# Nanobody variants against a BrnT family toxin

The target is a BrnT family toxin from Pseudomonadota: MTSPLLTWDEDKNLSNQRKHGLSFEIAARVFIDPFHLSVQDRIEDGEQRWQTVGQIDGLAVVLVAHTFTEEGPLDEPVEVIRIISARPATRKERKRYEEG

The starting nanobody, numbered sequentially along its chain: EVQLVESGGGVVQPGGSLRLSCAASGFTFSDFNLYWYRQAAGIERELIASIGMPGITYYVDSVKGRFTISRDNSENTMYLQMNSLRAEDTGLYYCAARAGLGVEGAPPGPYNYWGQGTLVTVSS

Co-folded model of the target and the binder:
Amino acid sequence: MTSPLLTWDEDKNLSNQRKHGLSFEIAARVFIDPFHLSVQDRIEDGEQRWQTVGQIDGLAVVLVAHTFTEEGPLDEPVEVIRIISARPATRKERKRYEEG
Amino acid sequence: EVQLVESGGGVVQPGGSLRLSCAASGFTFSDFNLYWYRQAAGIERELIASIGMPGITYYVDSVKGRFTISRDNSENTMYLQMNSLRAEDTGLYYCAARAGLGVEGAPPGPYNYWGQGTLVTVSS
Repeated sequence: MTSPLLTWDEDKNLSNQRKHGLSFEIAARVFIDPFHLSVQDRIEDGEQRWQTVGQIDGLAVVLVAHTFTEEGPLDEPVEVIRIISARPATRKERKRYEEG
Repeated sequence: EVQLVESGGGVVQPGGSLRLSCAASGFTFSDFNLYWYRQAAGIERELIASIGMPGITYYVDSVKGRFTISRDNSENTMYLQMNSLRAEDTGLYYCAARAGLGVEGAPPGPYNYWGQGTLVTVSS
């Protein structure tokens, strides 16, 4: 069993940094927060779309929009998360994260 | 009634392996984040591994490379494969579930459901 691969579009990473001050490299740390909360948003273009709220480095709570897919050969599939955008969590989202 | 039931604990020598199971009834695992906690004597429960809804796993440093968490949503069961066991792994192992953002009607949190624990003893 292996962890999913994390991927993203670098142009979107740069745009996200300009817009929100948050790189996808840093936002990806939400996935190592064992208390992250996720919901499947919708399916677009045949891909599962997810929103995940979590804490990075014990400090900031962020929301990451991402996909979840399986890629590669059927006998060696690899789970892939593609980060689409990331931003600071709103007060409502942070409250849900903190209160369960 | 909702239940989480752990099984698979026992006595094992250092270097040995055990596989713990956590079976759920009364709710669907696929909508929940799942956790293994461990409690040694005189210590508060500590998170040791988790598996999220997309399948992302976490391990505390002390178990990385030795323990593997997994879930089988079709059997409503979570597992913890424990290899290369050490004396400090001795303790009561609990499973827990925490509702994802889209779940409504679950009991208040932060953990909606807990099991009763299964004992693991690692002794020479």

All structures and binding changes described here are computed predictions, not measurements.

1. Problem: The binder's Pro54, in the CDR2 loop, rests against target Trp50 and Phe68. What does methionine in place of Pro54 do? Solution: Predicted affinity rises sharply, making this the best design so far. Methionine keeps both contacts and adds target Phe31 and His66, probably because its long, flexible chain fits farther into this aromatic patch. Among other shifts, binder Ile56 trades target Ile81 for Pro4, and the backbone of binder Ala99 gains a hydrogen bond to target Arg96.

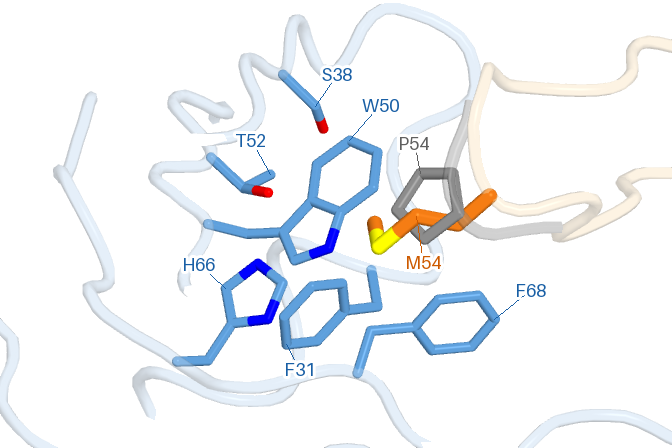
Methionine (orange) in place of Pro54 (gray), with target residues in blue, including Phe31, Trp50, His66 and Phe68. Each close-up shows one of several predicted models, with close polar atoms joined by dashes; the text goes by what most predictions agree on, which may be fewer bonds.

2. Problem: Ser50, in CDR2, only grazes target Pro34. How does tyrosine in place of Ser50 fare? Solution: The calculation strongly disfavors it. No reliable binding arrangement emerges, perhaps because there is too little room for a large ring.

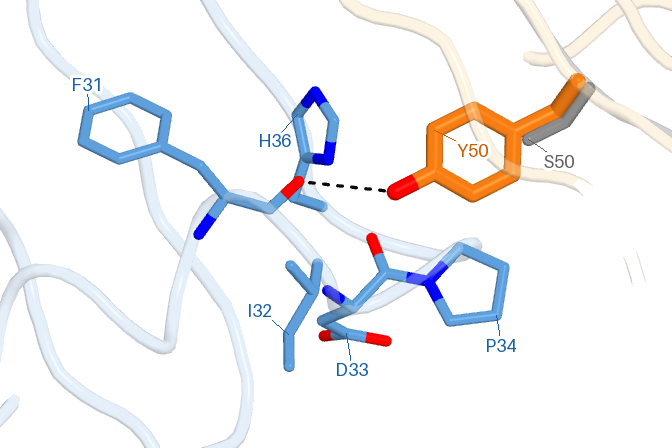
Tyrosine in place of Ser50, near target Phe31, Pro34 and His36.

3. Problem: Arg98, in CDR3, touches target Leu37 and hydrogen-bonds to the target backbone at Phe35 and Tyr97. What about tyrosine in place of Arg98? Solution: Computed binding goes down steeply, and the binder's placement becomes uncertain. A rigid phenol probably cannot reproduce the hydrogen bonds made by arginine's guanidinium group.

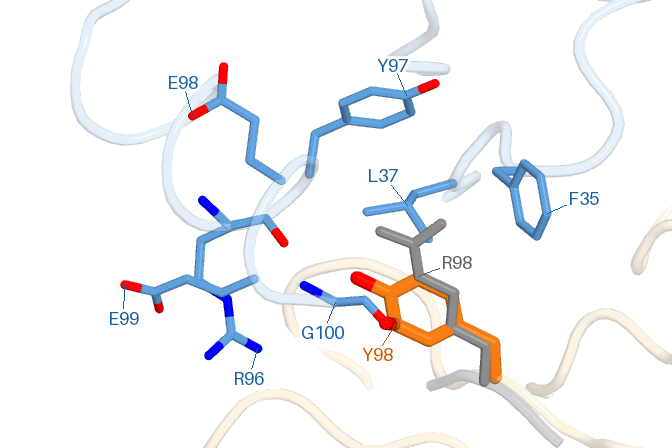
Tyrosine in place of Arg98, with target Phe35, Leu37 and Tyr97.

4. Problem: Ile56, in CDR2, lies against target Pro4, Phe31 and His36. What happens with asparagine in place of Ile56? Solution: The predicted loss is large, with no dependable model of the complex. Asparagine is similar in size, so its polar amide is the likely mismatch with these rings.

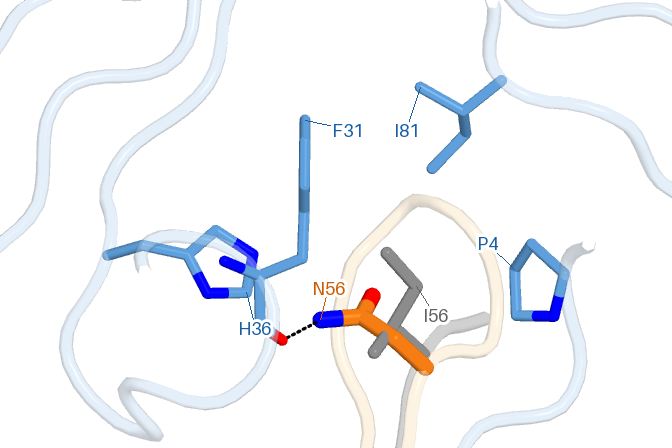
Asparagine in place of Ile56, beside target Pro4, Phe31 and His36.

5. Problem: Leu101, in CDR3, contacts target Leu37, Ser38, Val39 and Val53, and shares a backbone-to-backbone hydrogen bond with Ser38. How does asparagine in place of Leu101 compare? Solution: The substitution is predicted to be severely damaging. The variant cannot be placed with confidence, suggesting that this mostly hydrophobic patch needs a nonpolar partner.

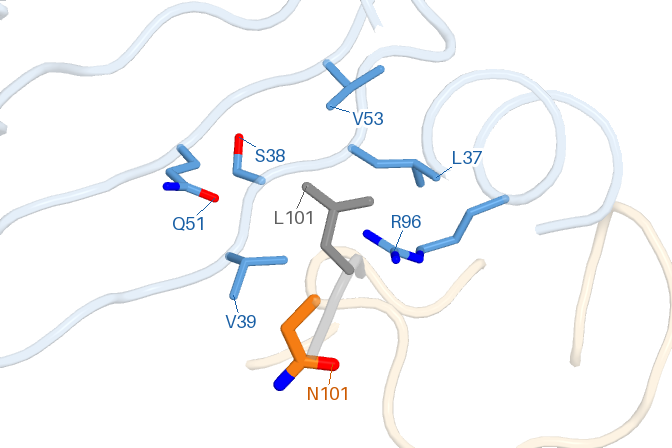
Asparagine in place of Leu101, with target Leu37, Ser38, Val39 and Val53.

6. Problem: The binder's Met54 touches target Phe31, Trp50, His66 and Phe68. What follows from isoleucine in place of Met54? Solution: Predicted affinity falls, so methionine stays. Isoleucine keeps target Trp50 and Phe68 and picks up Ile81, but loses Phe31 and His66. Proline lacks those same contacts, so reach appears to matter as well as hydrophobicity.

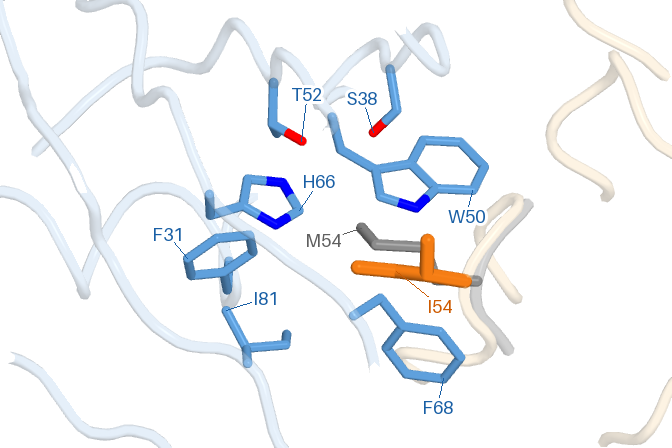
Isoleucine in place of Met54, among target Phe31, Trp50, His66, Phe68 and Ile81.

7. Problem: The binder's Leu101 sits against target Val53 and the strand from Leu37 to Val39. What does arginine in place of Leu101 do? Solution: Computed binding drops far below that of the best design so far. No convincing complex is predicted, plausibly because a long, charged side chain is costly to bury among hydrocarbon groups.

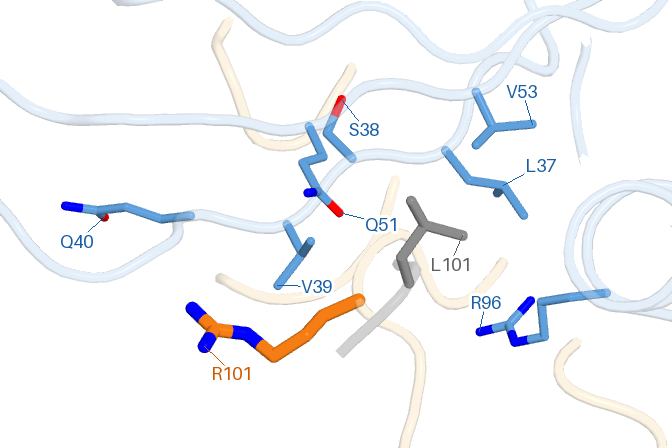
Arginine in place of Leu101, laid onto the earlier design's pose beside target Leu37, Val39, Val53 and Arg96.

8. Problem: Tyr58, in CDR2, leans on target Pro34. What is the effect of aspartate in place of Tyr58? Solution: It brings a large predicted loss and leaves the binding geometry unresolved. Aromatic rings stack well on proline, and a small carboxylate probably offers no equivalent surface.

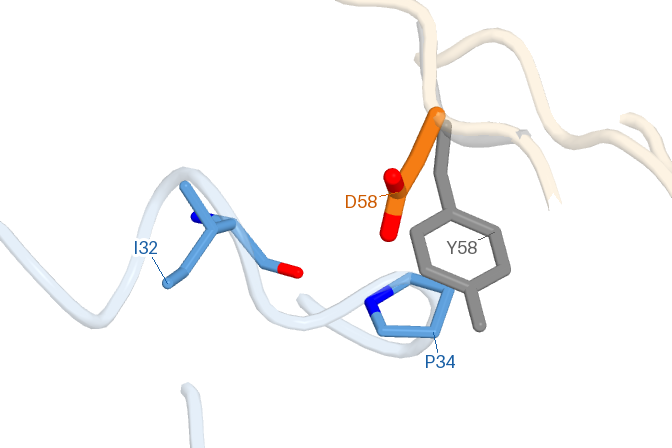
Aspartate in place of Tyr58, laid onto the earlier design's pose near target Ile32 and Pro34.

9. Problem: Met53, in CDR2, presses against target Ser38 and Trp50. How does aspartate in place of Met53 fare? Solution: This variant is disfavored by the calculation. Aspartate only brushes those residues, although binder Met54 now reaches target Ser38. The short, charged side chain probably covers the tryptophan less well.

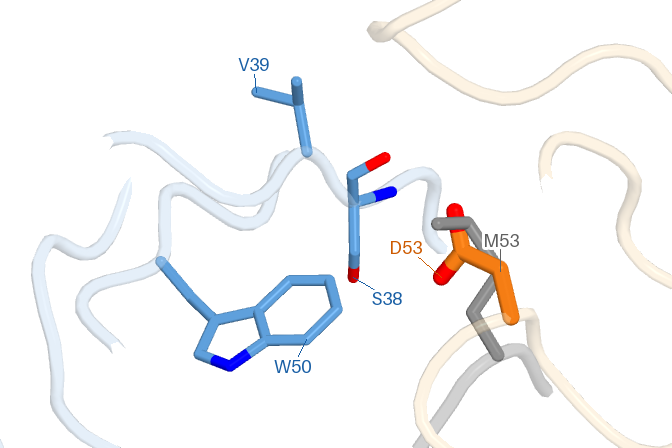
Aspartate in place of Met53, with target Ser38, Val39 and Trp50.

10. Problem: The binder's Leu101 meets the aliphatic side chains of target Leu37, Val39 and Val53. What about tyrosine in place of Leu101? Solution: Predicted affinity falls sharply, and no trustworthy pose results. Tyrosine has plenty of nonpolar surface, so its bulk, flat shape or hydroxyl may be the obstacle.

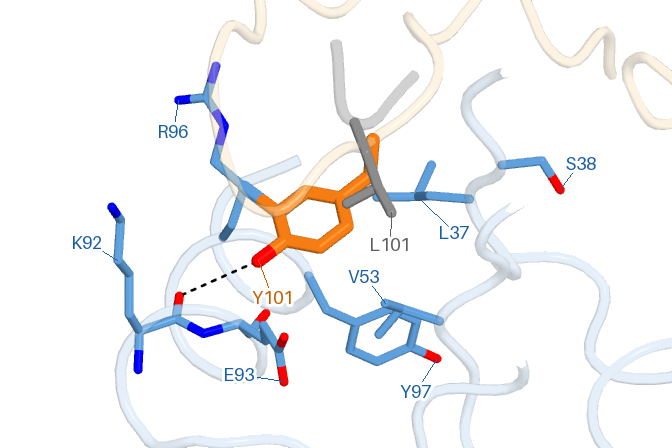
Tyrosine in place of Leu101, near target Leu37, Val53, Arg96 and Tyr97.

11. Problem: Gly52, in CDR2, makes no consistent contact with the target. What happens with serine in place of Gly52? Solution: Computed binding goes up, and serine joins Met54 in the best design so far. It touches target His36 and forms a hydrogen bond with it. The likely benefit is an added polar interaction from a side chain small enough to fit.

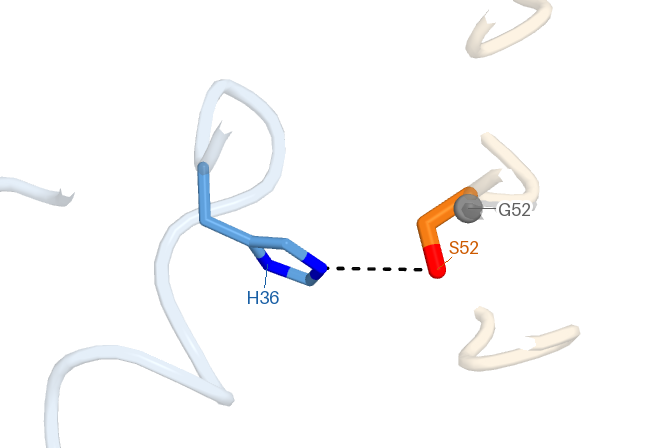
Serine in place of Gly52, beside target His36.

12. Problem: With Ser52 present, the binder's Ile56 still contacts target Pro4, Phe31 and His36. How does glutamine in place of Ile56 compare? Solution: It is predicted to be very damaging, and the binder has no well-defined placement. Glutamine is longer than asparagine yet shares its fate, which again points to polarity.

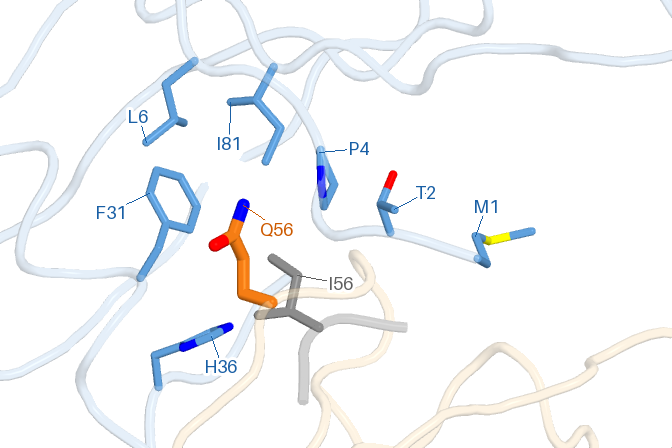
Glutamine in place of Ile56, with target Pro4, Phe31, His36 and Ile81.

13. Problem: The binder's Leu101 touches target Leu37, Ser38, Val39 and Val53, while its backbone hydrogen-bonds to target Ser38 and Arg96. What does valine in place of Leu101 do? Solution: The result is a predicted loss, milder than for the other substitutions here. Valine rests only on target Arg96, and binder Ser52 loses its hydrogen bond to target His36. Though nonpolar, valine seems too short to reach leucine's patch.

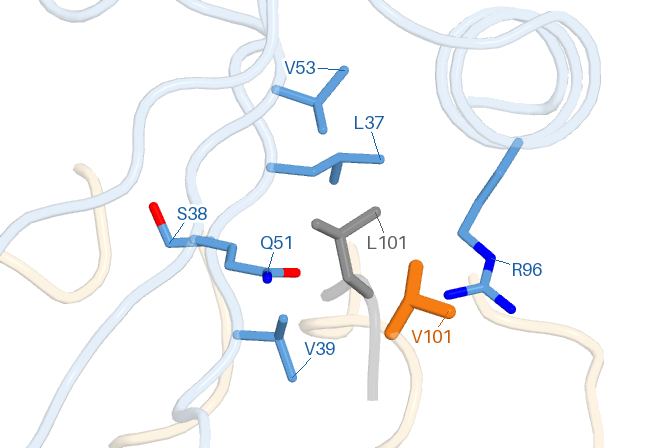
Valine in place of Leu101, with target Leu37, Ser38, Val39, Val53 and Arg96.

14. Problem: Gly105, in CDR3, has no lasting contact with the target. What follows from leucine in place of Gly105? Solution: The substitution is predicted to be advantageous and is carried forward. Leucine makes no steady contact either. Elsewhere, binder Tyr111 comes to rest on target Arg96, while binder Gly109 loses a backbone hydrogen bond with target Glu99. The loop may shift, but the contacts do not clearly explain the gain.

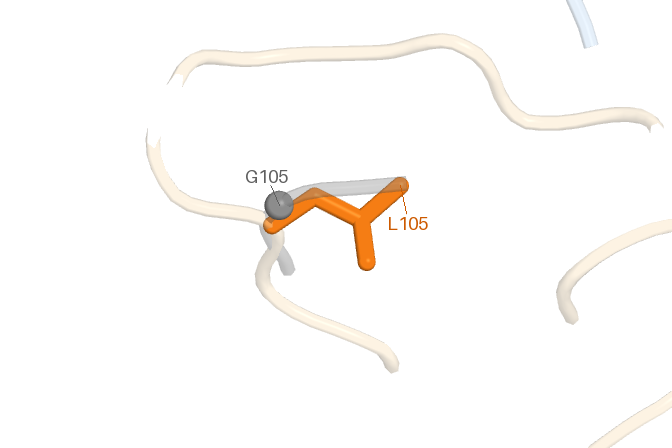
Leucine in place of Gly105, with no target residue close enough to draw.

15. Problem: Pro110, also in CDR3, has no regular partner on the target. How does lysine in place of Pro110 fare? Solution: Computed binding is essentially unchanged, so proline stays. Lysine finds no partner either, which may explain the indifference.

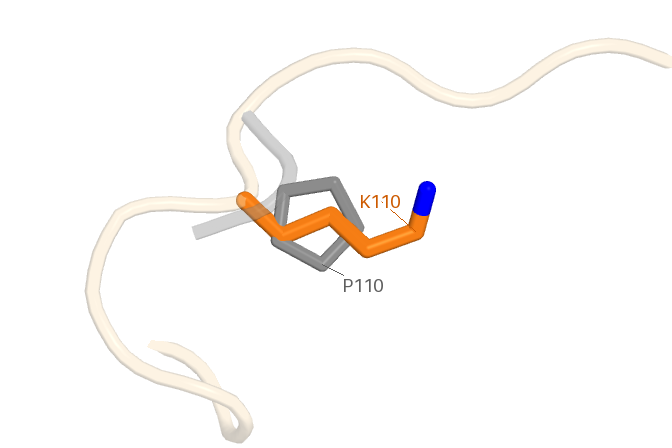
Lysine in place of Pro110, with no target residue near enough to show.

16. Problem: Asn112, in CDR3, hydrogen-bonds to the backbone of the target's Gly100. What is the effect of leucine in place of Asn112? Solution: It is predicted to be tolerated, with no clear gain, and asparagine is kept. Leucine loses the bond and only skims that glycine, suggesting that this interaction at the end of the target chain contributes little.

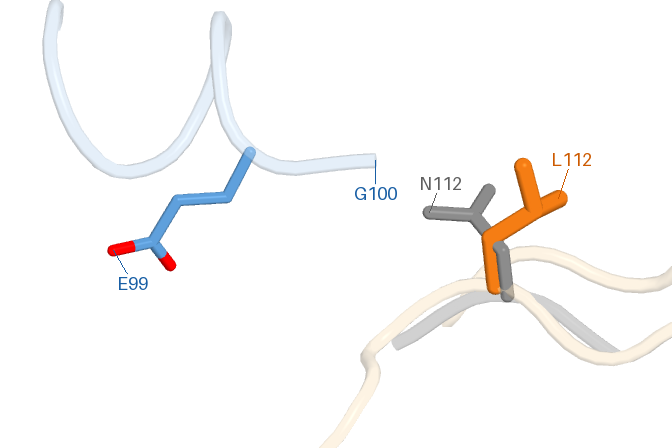
Leucine in place of Asn112, near target Glu99 and Gly100.

The best design overall carries Ser52, Met54 and Leu105. Its interface is confidently modelled, and its predicted binding is far better than that of the starting nanobody.

Its sequence is: EVQLVESGGGVVQPGGSLRLSCAASGFTFSDFNLYWYRQAAGIERELIASISMMGITYYVDSVKGRFTISRDNSENTMYLQMNSLRAEDTGLYYCAARAGLGVELAPPGPYNYWGQGTLVTVSS

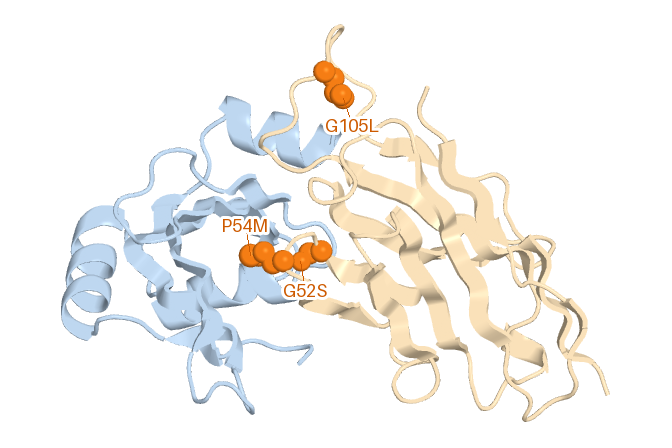
The final complex, with the target pale blue, the binder pale orange and the side chains that differ from the start as orange spheres.

What does this target want from a binder? In CDR2, the predictions favor hydrophobic cover for the target's rings: a long, flexible methionine at 54 against target Trp50, His66 and Phe68, methionine at 53 beside Trp50, isoleucine at 56 against Pro4 and Phe31, and tyrosine at 58 on Pro34. A small hydrogen-bonding serine at 52 suits target His36.

In CDR3, they favor arginine at 98 to bond with the target backbone and leucine at 101 to fit target Leu37, Val39 and Val53. Leucine is preferred to glycine at 105 for unclear reasons, while 110 and 112 each tolerate the one alternative tried. Binder Asn33, Tyr35 and Leu47 also contact the target loop from Pro34 to His36, though no variant tests them.

The predictions argue against polar amides at binder position 56, aspartate at 53 or 58, tyrosine at 50 or 98, and shorter side chains at 54. At 101, the polar, charged, aromatic and smaller replacements tried are all disfavored, so a side chain there probably needs both leucine's nonpolar character and its shape.